Researcher: The target is a TolB N-terminal domain-containing protein from the Bacteroidota/Chlorobiota group.

Target sequence: MNKTIWWTLLAGITAGFLLPAIAQTRVVVLPFRNMDGEVSLNVWSFDLADSLRRMLVNTDPAQTAFVMIPQDSVDLVTSEFNLDPTNVQFESDVWRAVEKLKADKVVQGNFFRRGGRVLMNAYVYDVEFKMADPEYQAKNLYKTPETVLDVVPDMAKKLYPALLKPLP

Starting minibinder: DEEDEELDREEVEELFKKFLDEKGIPGSDLKRIMKNMFFGASPDKKFTKKEVKAFMDAFLEYDERRKKQ

The two are predicted to dock like this:
């Protein structure tokens, strides 16, 4: 009787060390897609992503809601894949890169010029379901070409709650 | 017009090498510059000299902002 209780307690302690691991949501911010086509605007693809990444991190100063994947890791992994949108492998290569980074959520937007303004959108994608969060989106945000980065505080505010949702 | 001449990837790379040498910028940045310019484009995409020059100017401004942050 006492020996049975002892083994039960030991097994319980061992199981406790294995479960549950509290895993923080891992987030990656990808370069924004340039839907305008003017190549000099590709700098906005990276500038918007860099600024949004920093703003999202600054919105969670304790760093307890999620872990932001470092940009150097993103650059390394994305350089290994052919991320050409005209390639039939493009969508699968993006998701393979994101999975190699072990991301749970992907933040990505797009931009193009319309009527002398820059239209911007951004979304948070759930990697497991490969779907954009339907509730928390930053859609149809306009700025001038000179004030593009001024979008980032509003964009981060709209997207941040999607990063707080529990993993499935 | 010479400014409208289309350049392939290798010709763009050579032009960036010359720009970096002229500005005294380390050649180690060349790979990053090429990645940025061809982001969202096929490796076979060609660009005009005008586009390459405009991108280089935009990239230098972007890179200065990035370094200060």
């Amino acid at each position: 009787m006492n020996k049975t209780i002892w083994w039960t307690l030991l097994a319980g302690i061992t199981a406790g060390f294995l479960l549950p691991a509290i895993a923080q949501t891992r987030v990656v911010v990808l370069p924004f897609r340039n839907m305008d086509g003017e190549v000099s605007l590709n700098v906005w693809s990276f500038d918007l992503a860099d600024s949004l990444r920093r703003m999202l991190v600054n919105t969670d100063p304790a760093q307890t809601a999620f872990v932001m994947i470092p940009q150097d890791s993103v650059d390394l992994v994305t350089s290994e894949f052919n991320l050409d949108p005209t390639n039939v492998q493009f969508e699968s290569d993006v998701w393979r890169a994101v999975e190699k980074l072990k991301a749970d959520k992907v933040v990505q937007g797009n931009f193009f010029r319309r009527g002398g303004r820059v239209l911007m959108n951004a979304y948070v994608y759930d990697v497991e379901f490969k779907m954009a969060d339907p509730e928390y989106q930053a859609k149809n945000l306009y700025k001038t070409p000179e004030t593009v980065l001024d979008v980032v505080p509003d964009m981060a505010k709209k997207l941040y709650p999607a990063l707080l949702k529990p993993l499935p | 017009d010479e400014e409208d001449e289309e350049l392939d990837r290798e010709e763009v790379e050579e032009l960036f090498k010359k720009f970096l040498d002229e500005k005294g910028i380390p050649g180690s940045d060349l790979k990053r510059i090429m990645k940025n310019m061809f982001f969202g484009a096929s490796p076979d995409k060609k660009f005009t000299k005008k586009e390459v020059k405009a991108f280089m100017d935009a990239f230098l401004e972007y890179d200065e902002r990035r370094k200060k942050q």

Modeller: The structures are computed, so every effect on binding is a prediction rather than a measurement.

Researcher: What does glutamine in place of the binder's Ala58, in helix 3, do?

Modeller: Predicted binding is greatly reduced. Alanine rests against the target's Val43, and with glutamine no reliable binding arrangement emerges. The longer side chain may not fit. The starting design remains the reference, our best so far.

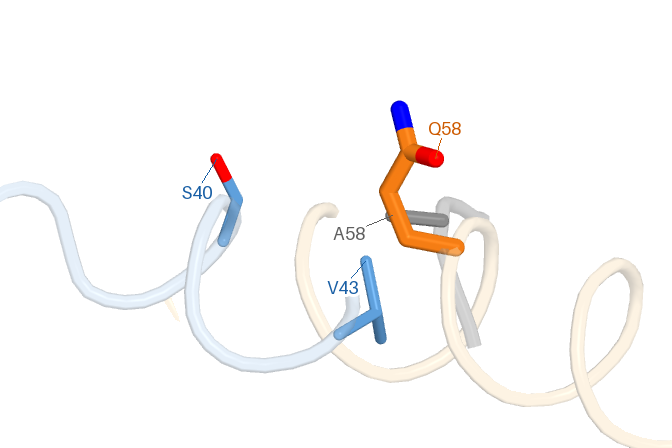
Glutamine replacing Ala58 near target Ser40 and Val43, with the old side chain gray, the new orange and target residues blue. Dashes in these pictures mark polar contacts in a single prediction; some don't hold up in repeat predictions, and the text doesn't count them.

Researcher: And tyrosine for loop residue Phe47, with histidine for Phe55 in helix 3?

Modeller: That candidate falls far behind in the prediction. Both phenylalanines lie against target Val39, and Phe55 also meets Ser40. More polar rings may suit valine poorly, but the placement becomes uncertain and neither substitution can be blamed alone.

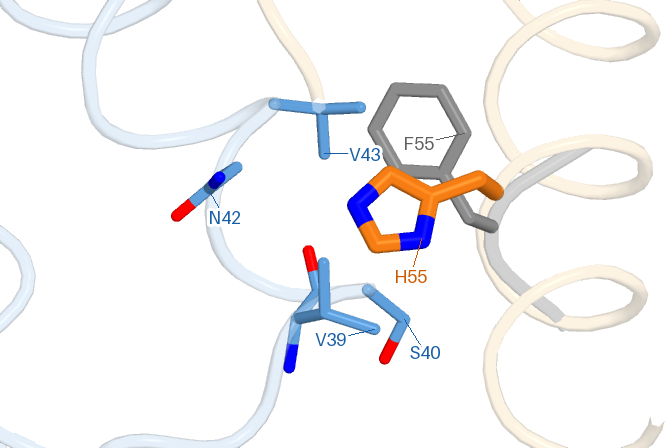
Histidine replacing Phe55, overlaid on the reference pose, with target Val39, Ser40, Asn42 and Val43.

Researcher: What about proline in place of loop residue Ala41, and tyrosine in place of Glu51 in helix 3?

Modeller: The pair is expected to hurt badly. Ala41 grazes target Asp84 and Pro85, while Glu51 touches target Val39 near the similarly charged Glu38. Losing that repulsion sounds useful, but no dependable complex forms to show what either substitution does.

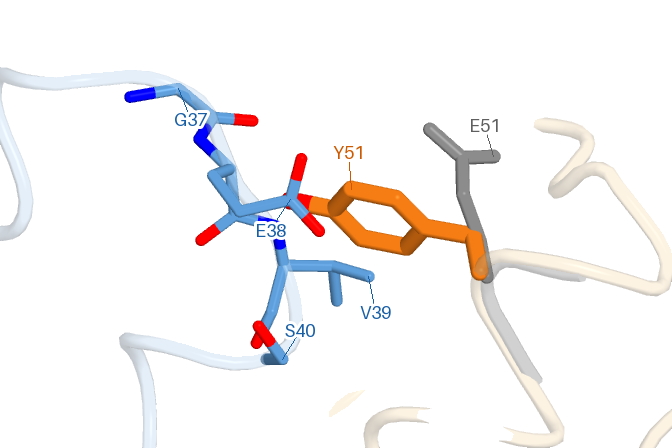
Tyrosine replacing Glu51, overlaid on the reference pose, with target Gly37, Glu38, Val39 and Ser40.

Researcher: Suppose arginine replaces Lys35 in helix 2?

Modeller: It is predicted to bind more tightly. Lysine only brushes target Asp75 and Thr78, whereas arginine lies against Asp75 and forms a salt bridge, probably through its longer reach and broad charged tip. This becomes the reference.

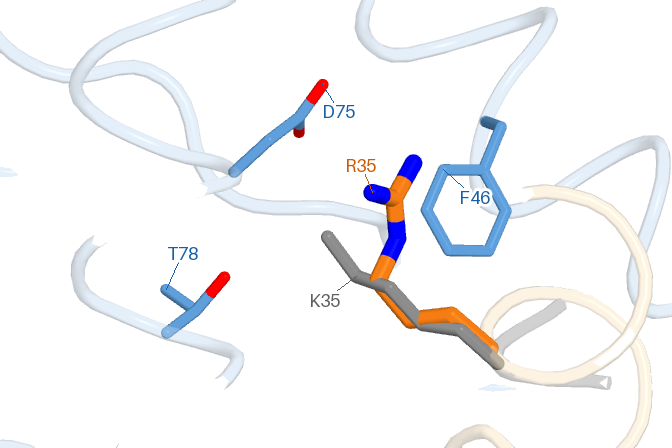
Arginine replacing Lys35, with target Phe46, Asp75 and Thr78.

Researcher: How does asparagine fare in place of Tyr62 in helix 3?

Modeller: Predicted binding is reduced. Tyrosine covers target Val43, Phe46 and Asp47 and hydrogen-bonds to Asp50. Asparagine keeps Val43 and hydrogen-bonds to Asp47, which also gains a salt bridge from binder Arg66. These apparently cannot replace the ring's coverage, so tyrosine stays.

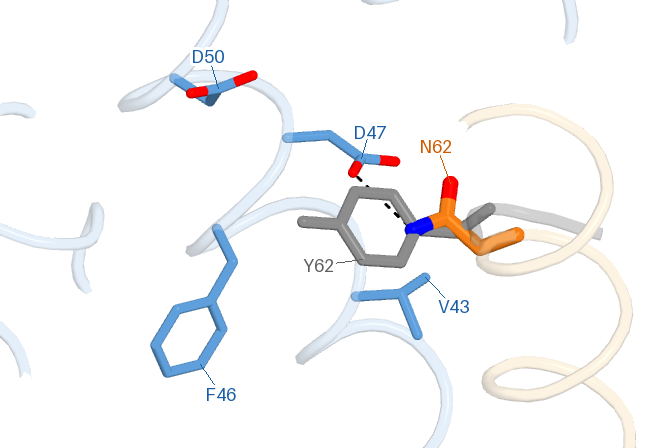
Asparagine replacing Tyr62, with target Val43, Phe46, Asp47 and Asp50.

Researcher: And tyrosine in place of the new Arg35, with tryptophan in place of Phe47?

Modeller: This candidate is predicted to bind far more weakly. Tyr35 gives up the Asp75 salt bridge and settles on target Phe46 and Leu83. Trp47 still meets target Val39, but the binder shifts, with its Arg66 now pairing with Asp75. Either substitution could be responsible.

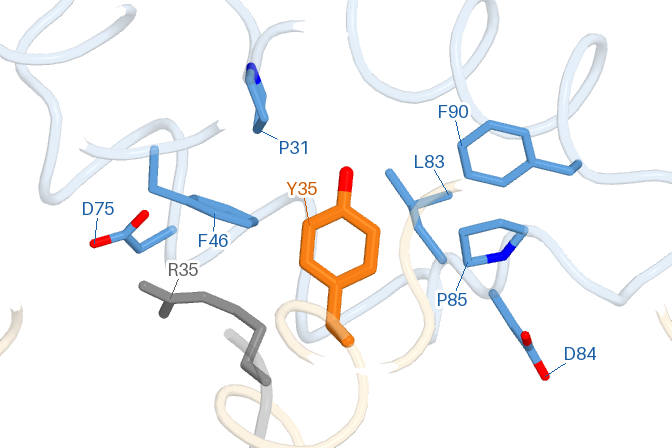
Tyrosine replacing Arg35, with target residues including Phe46, Asp75 and Leu83.

Researcher: What about arginine for Asn36 in helix 2, and leucine for loop residue Phe39?

Modeller: Together they are expected to hurt greatly. In the reference, both positions make backbone hydrogen bonds to target Asn42 and touch Phe46, and Phe39 also meets Pro31 and Ser45. The candidate has no trustworthy placement, so the cause stays unclear.

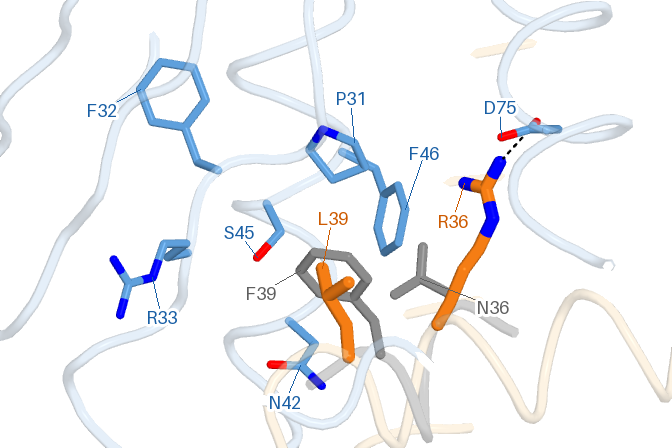
Arginine replacing Asn36 and leucine replacing Phe39, with target residues including Pro31, Asn42, Ser45 and Phe46.

Researcher: What does asparagine do in place of Ala41?

Modeller: It comes out far behind in the prediction, with no convincing bound arrangement. Alanine's faint contact with target Asp84 doesn't explain that, though the binder's loop may need a small residue here.

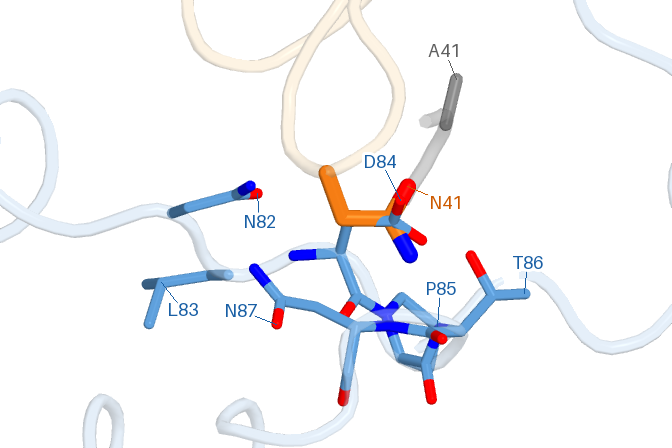
Asparagine replacing Ala41, overlaid on the reference pose, with target residues including Asp84 and Pro85.

Researcher: And isoleucine in place of Asn36?

Modeller: Predicted binding is improved. The backbone hydrogen bond to target Asn42 and the contact with Phe46 persist, and isoleucine also fits against Asn42 and Val43. A branched hydrophobic side chain plausibly suits this greasy patch better than an amide. This is the new reference.

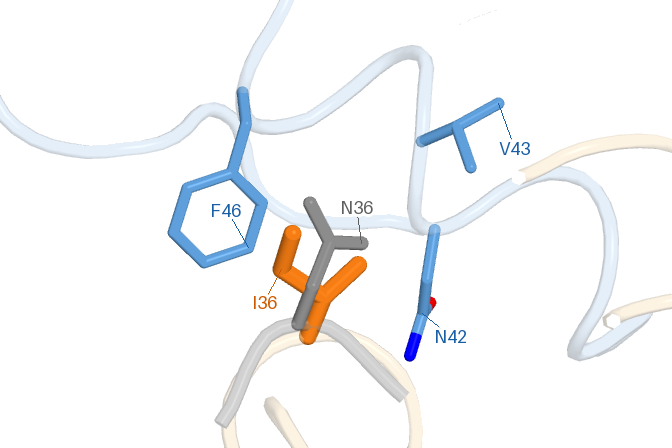
Isoleucine replacing Asn36, with target Asn42, Val43 and Phe46.

Researcher: Does glutamate in place of Lys18, in helix 1, matter?

Modeller: Predicted binding is essentially unchanged. Neither residue has a lasting contact with the target, which probably explains why reversing the charge matters little. Lysine stays.

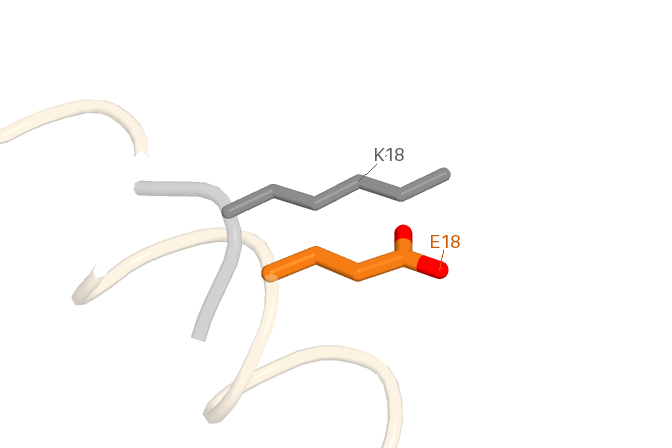
Glutamate replacing Lys18, with no target residue close enough to be drawn.

Researcher: What about leucine in place of Ala58?

Modeller: It is expected to hurt. Alanine now nestles against target Ser40 and Val43. Leucine keeps only Val43, and the binder's Ile36 loses its own contact there as neighbors rearrange. As with glutamine, crowding seems likely.

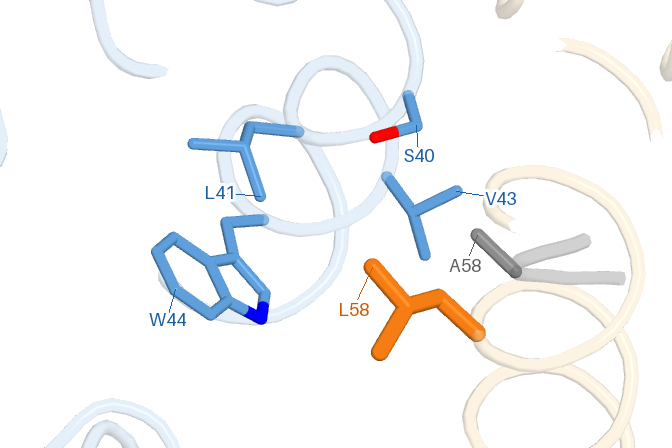
Leucine replacing Ala58, with target Ser40, Leu41, Val43 and Trp44.

Researcher: And asparagine for Gln69, at the binder's tail?

Modeller: The prediction is about level. Glutamine hydrogen-bonds to target Arg54, which the shorter asparagine hardly reaches, suggesting that this bond contributes little. The reference holds.

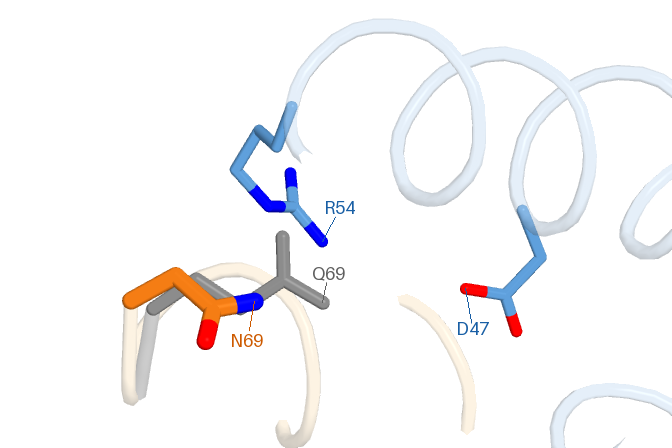
Asparagine replacing Gln69, with target Asp47 and Arg54.

Researcher: How about isoleucine for Ala54 in helix 3?

Modeller: It is expected to make little difference. Both residues just skim target Ser40, so the extra bulk apparently finds nothing to grip. Alanine stays.

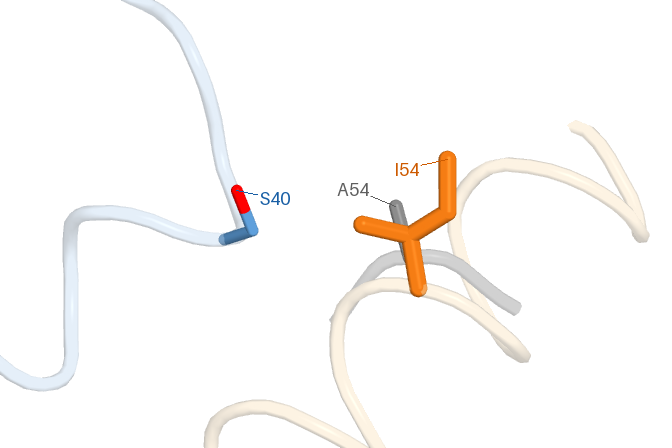
Isoleucine replacing Ala54, with target Ser40.

Researcher: Suppose tyrosine replaces Phe39 and arginine replaces Glu51?

Modeller: Predicted binding hardly moves. Tyrosine keeps phenylalanine's contacts and adds hydrogen bonds to target Gln108 and the backbone of Pro31. Arg51 forms a salt bridge with target Glu38. The cost of taking polar groups out of water may offset these gains, and neither substitution is kept.

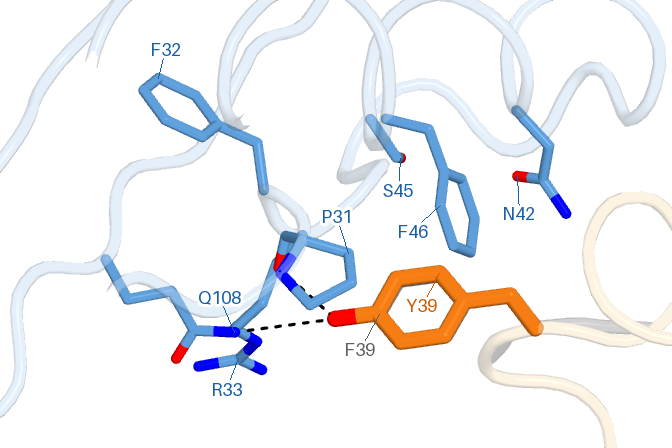
Tyrosine replacing Phe39, with target residues including Pro31, Ser45, Phe46 and Gln108.

Researcher: And asparagine in place of Ala58?

Modeller: It comes out roughly even in the prediction. Asparagine still touches target Val43 and hydrogen-bonds to the backbone of Ser40. Being shorter than glutamine and able to bond where leucine cannot, it may just compensate for its bulk. Alanine remains.

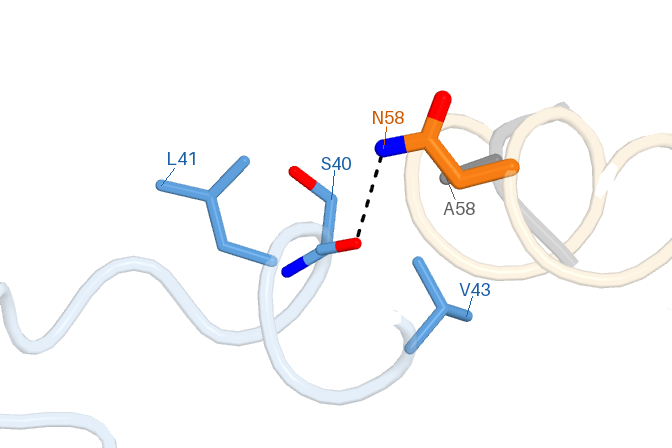
Asparagine replacing Ala58, with target Ser40, Leu41 and Val43.

Researcher: What about histidine in place of Phe39, with glutamine in place of Met56 in helix 3?

Modeller: That candidate is predicted to bind more tightly. Histidine keeps a ring against target Pro31 and Phe46 and the backbone bond to Asn42, while adding hydrogen bonds to Ser45 and the backbone of Phe32. Binder Pro43 also comes to rest on target Asp84. Position 56 makes no sustained target contact either way, so histidine is the likelier cause, though the pair leaves that unproven. Both enter the reference.

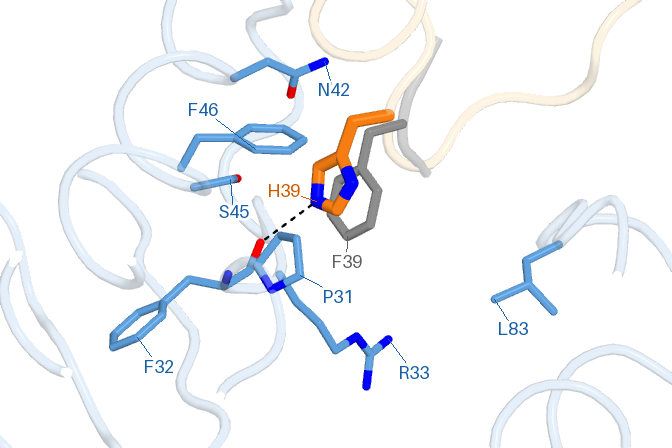
Histidine replacing Phe39, with target residues including Pro31, Phe32, Asn42, Ser45 and Phe46.

Researcher: How does serine do in place of Ala41?

Modeller: Predicted binding is about the same. Alanine grazes target Pro85, and serine lightly touches it and Asp84. That fits a preference for small residues here, but alanine stays.

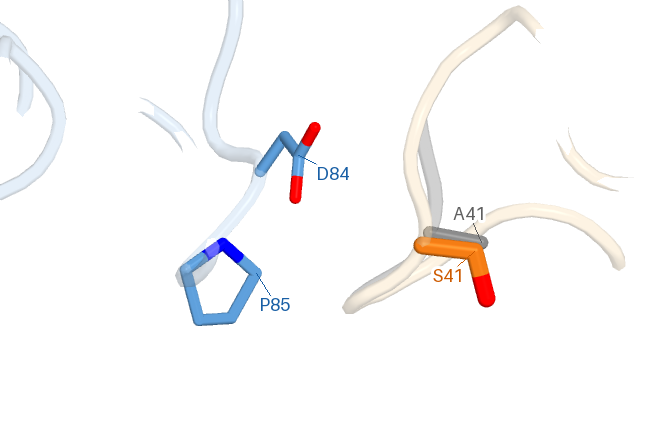
Serine replacing Ala41, with target Asp84 and Pro85.

Researcher: And aspartate in place of Glu51?

Modeller: It is expected neither to help nor to hurt appreciably. Aspartate keeps the contact with target Val39, although its negative charge sits near Glu38. The reference is retained.

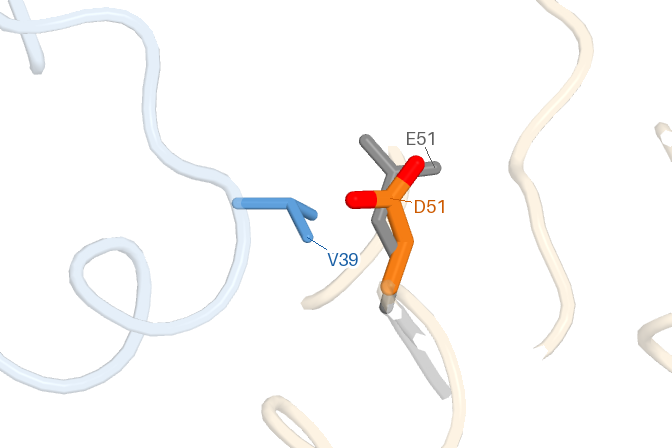
Aspartate replacing Glu51, with target Val39.

Researcher: Which design is best overall?

Modeller: The one carrying Arg35, Ile36, His39 and Gln56. It comes out far ahead of the start in the prediction, with a confidently modelled interface.

Its sequence: DEEDEELDREEVEELFKKFLDEKGIPGSDLKRIMRIMFHGASPDKKFTKKEVKAFQDAFLEYDERRKKQ

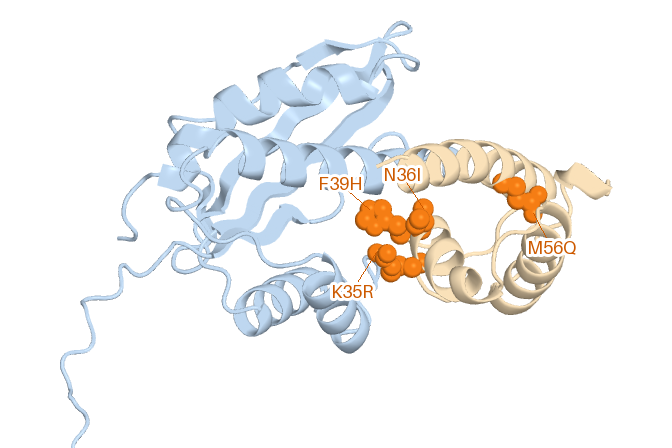
The whole final complex, with the target pale blue, the binder pale orange and side chains that differ from the start as orange spheres.

Researcher: So what does this target want from a binder?

Modeller: The predictions favor covering the target's Val39, Val43 and Phe46 with hydrophobic side chains while making backbone hydrogen bonds to its Asn42 from binder positions 36, 37 and 39. On the binder, that means isoleucine at 36 and tyrosine at 62, with Met37, Phe47 and Phe55 retained around target Val39 and Ser40. Position 39 suits an aromatic ring, seemingly best a histidine that can bond to target Ser45 and Phe32. Arginine at 35 pairs with the target's Asp75, and Arg65 with its Asp47.

They favor small residues at binder positions 41 and 58. Avoid asparagine at 41, glutamine or leucine at 58, and trading the ring at 62 for asparagine. The substitutions tried at 18, 54 and 69 offer little, and extra hydrogen bonds or salt bridges do not always improve predicted binding.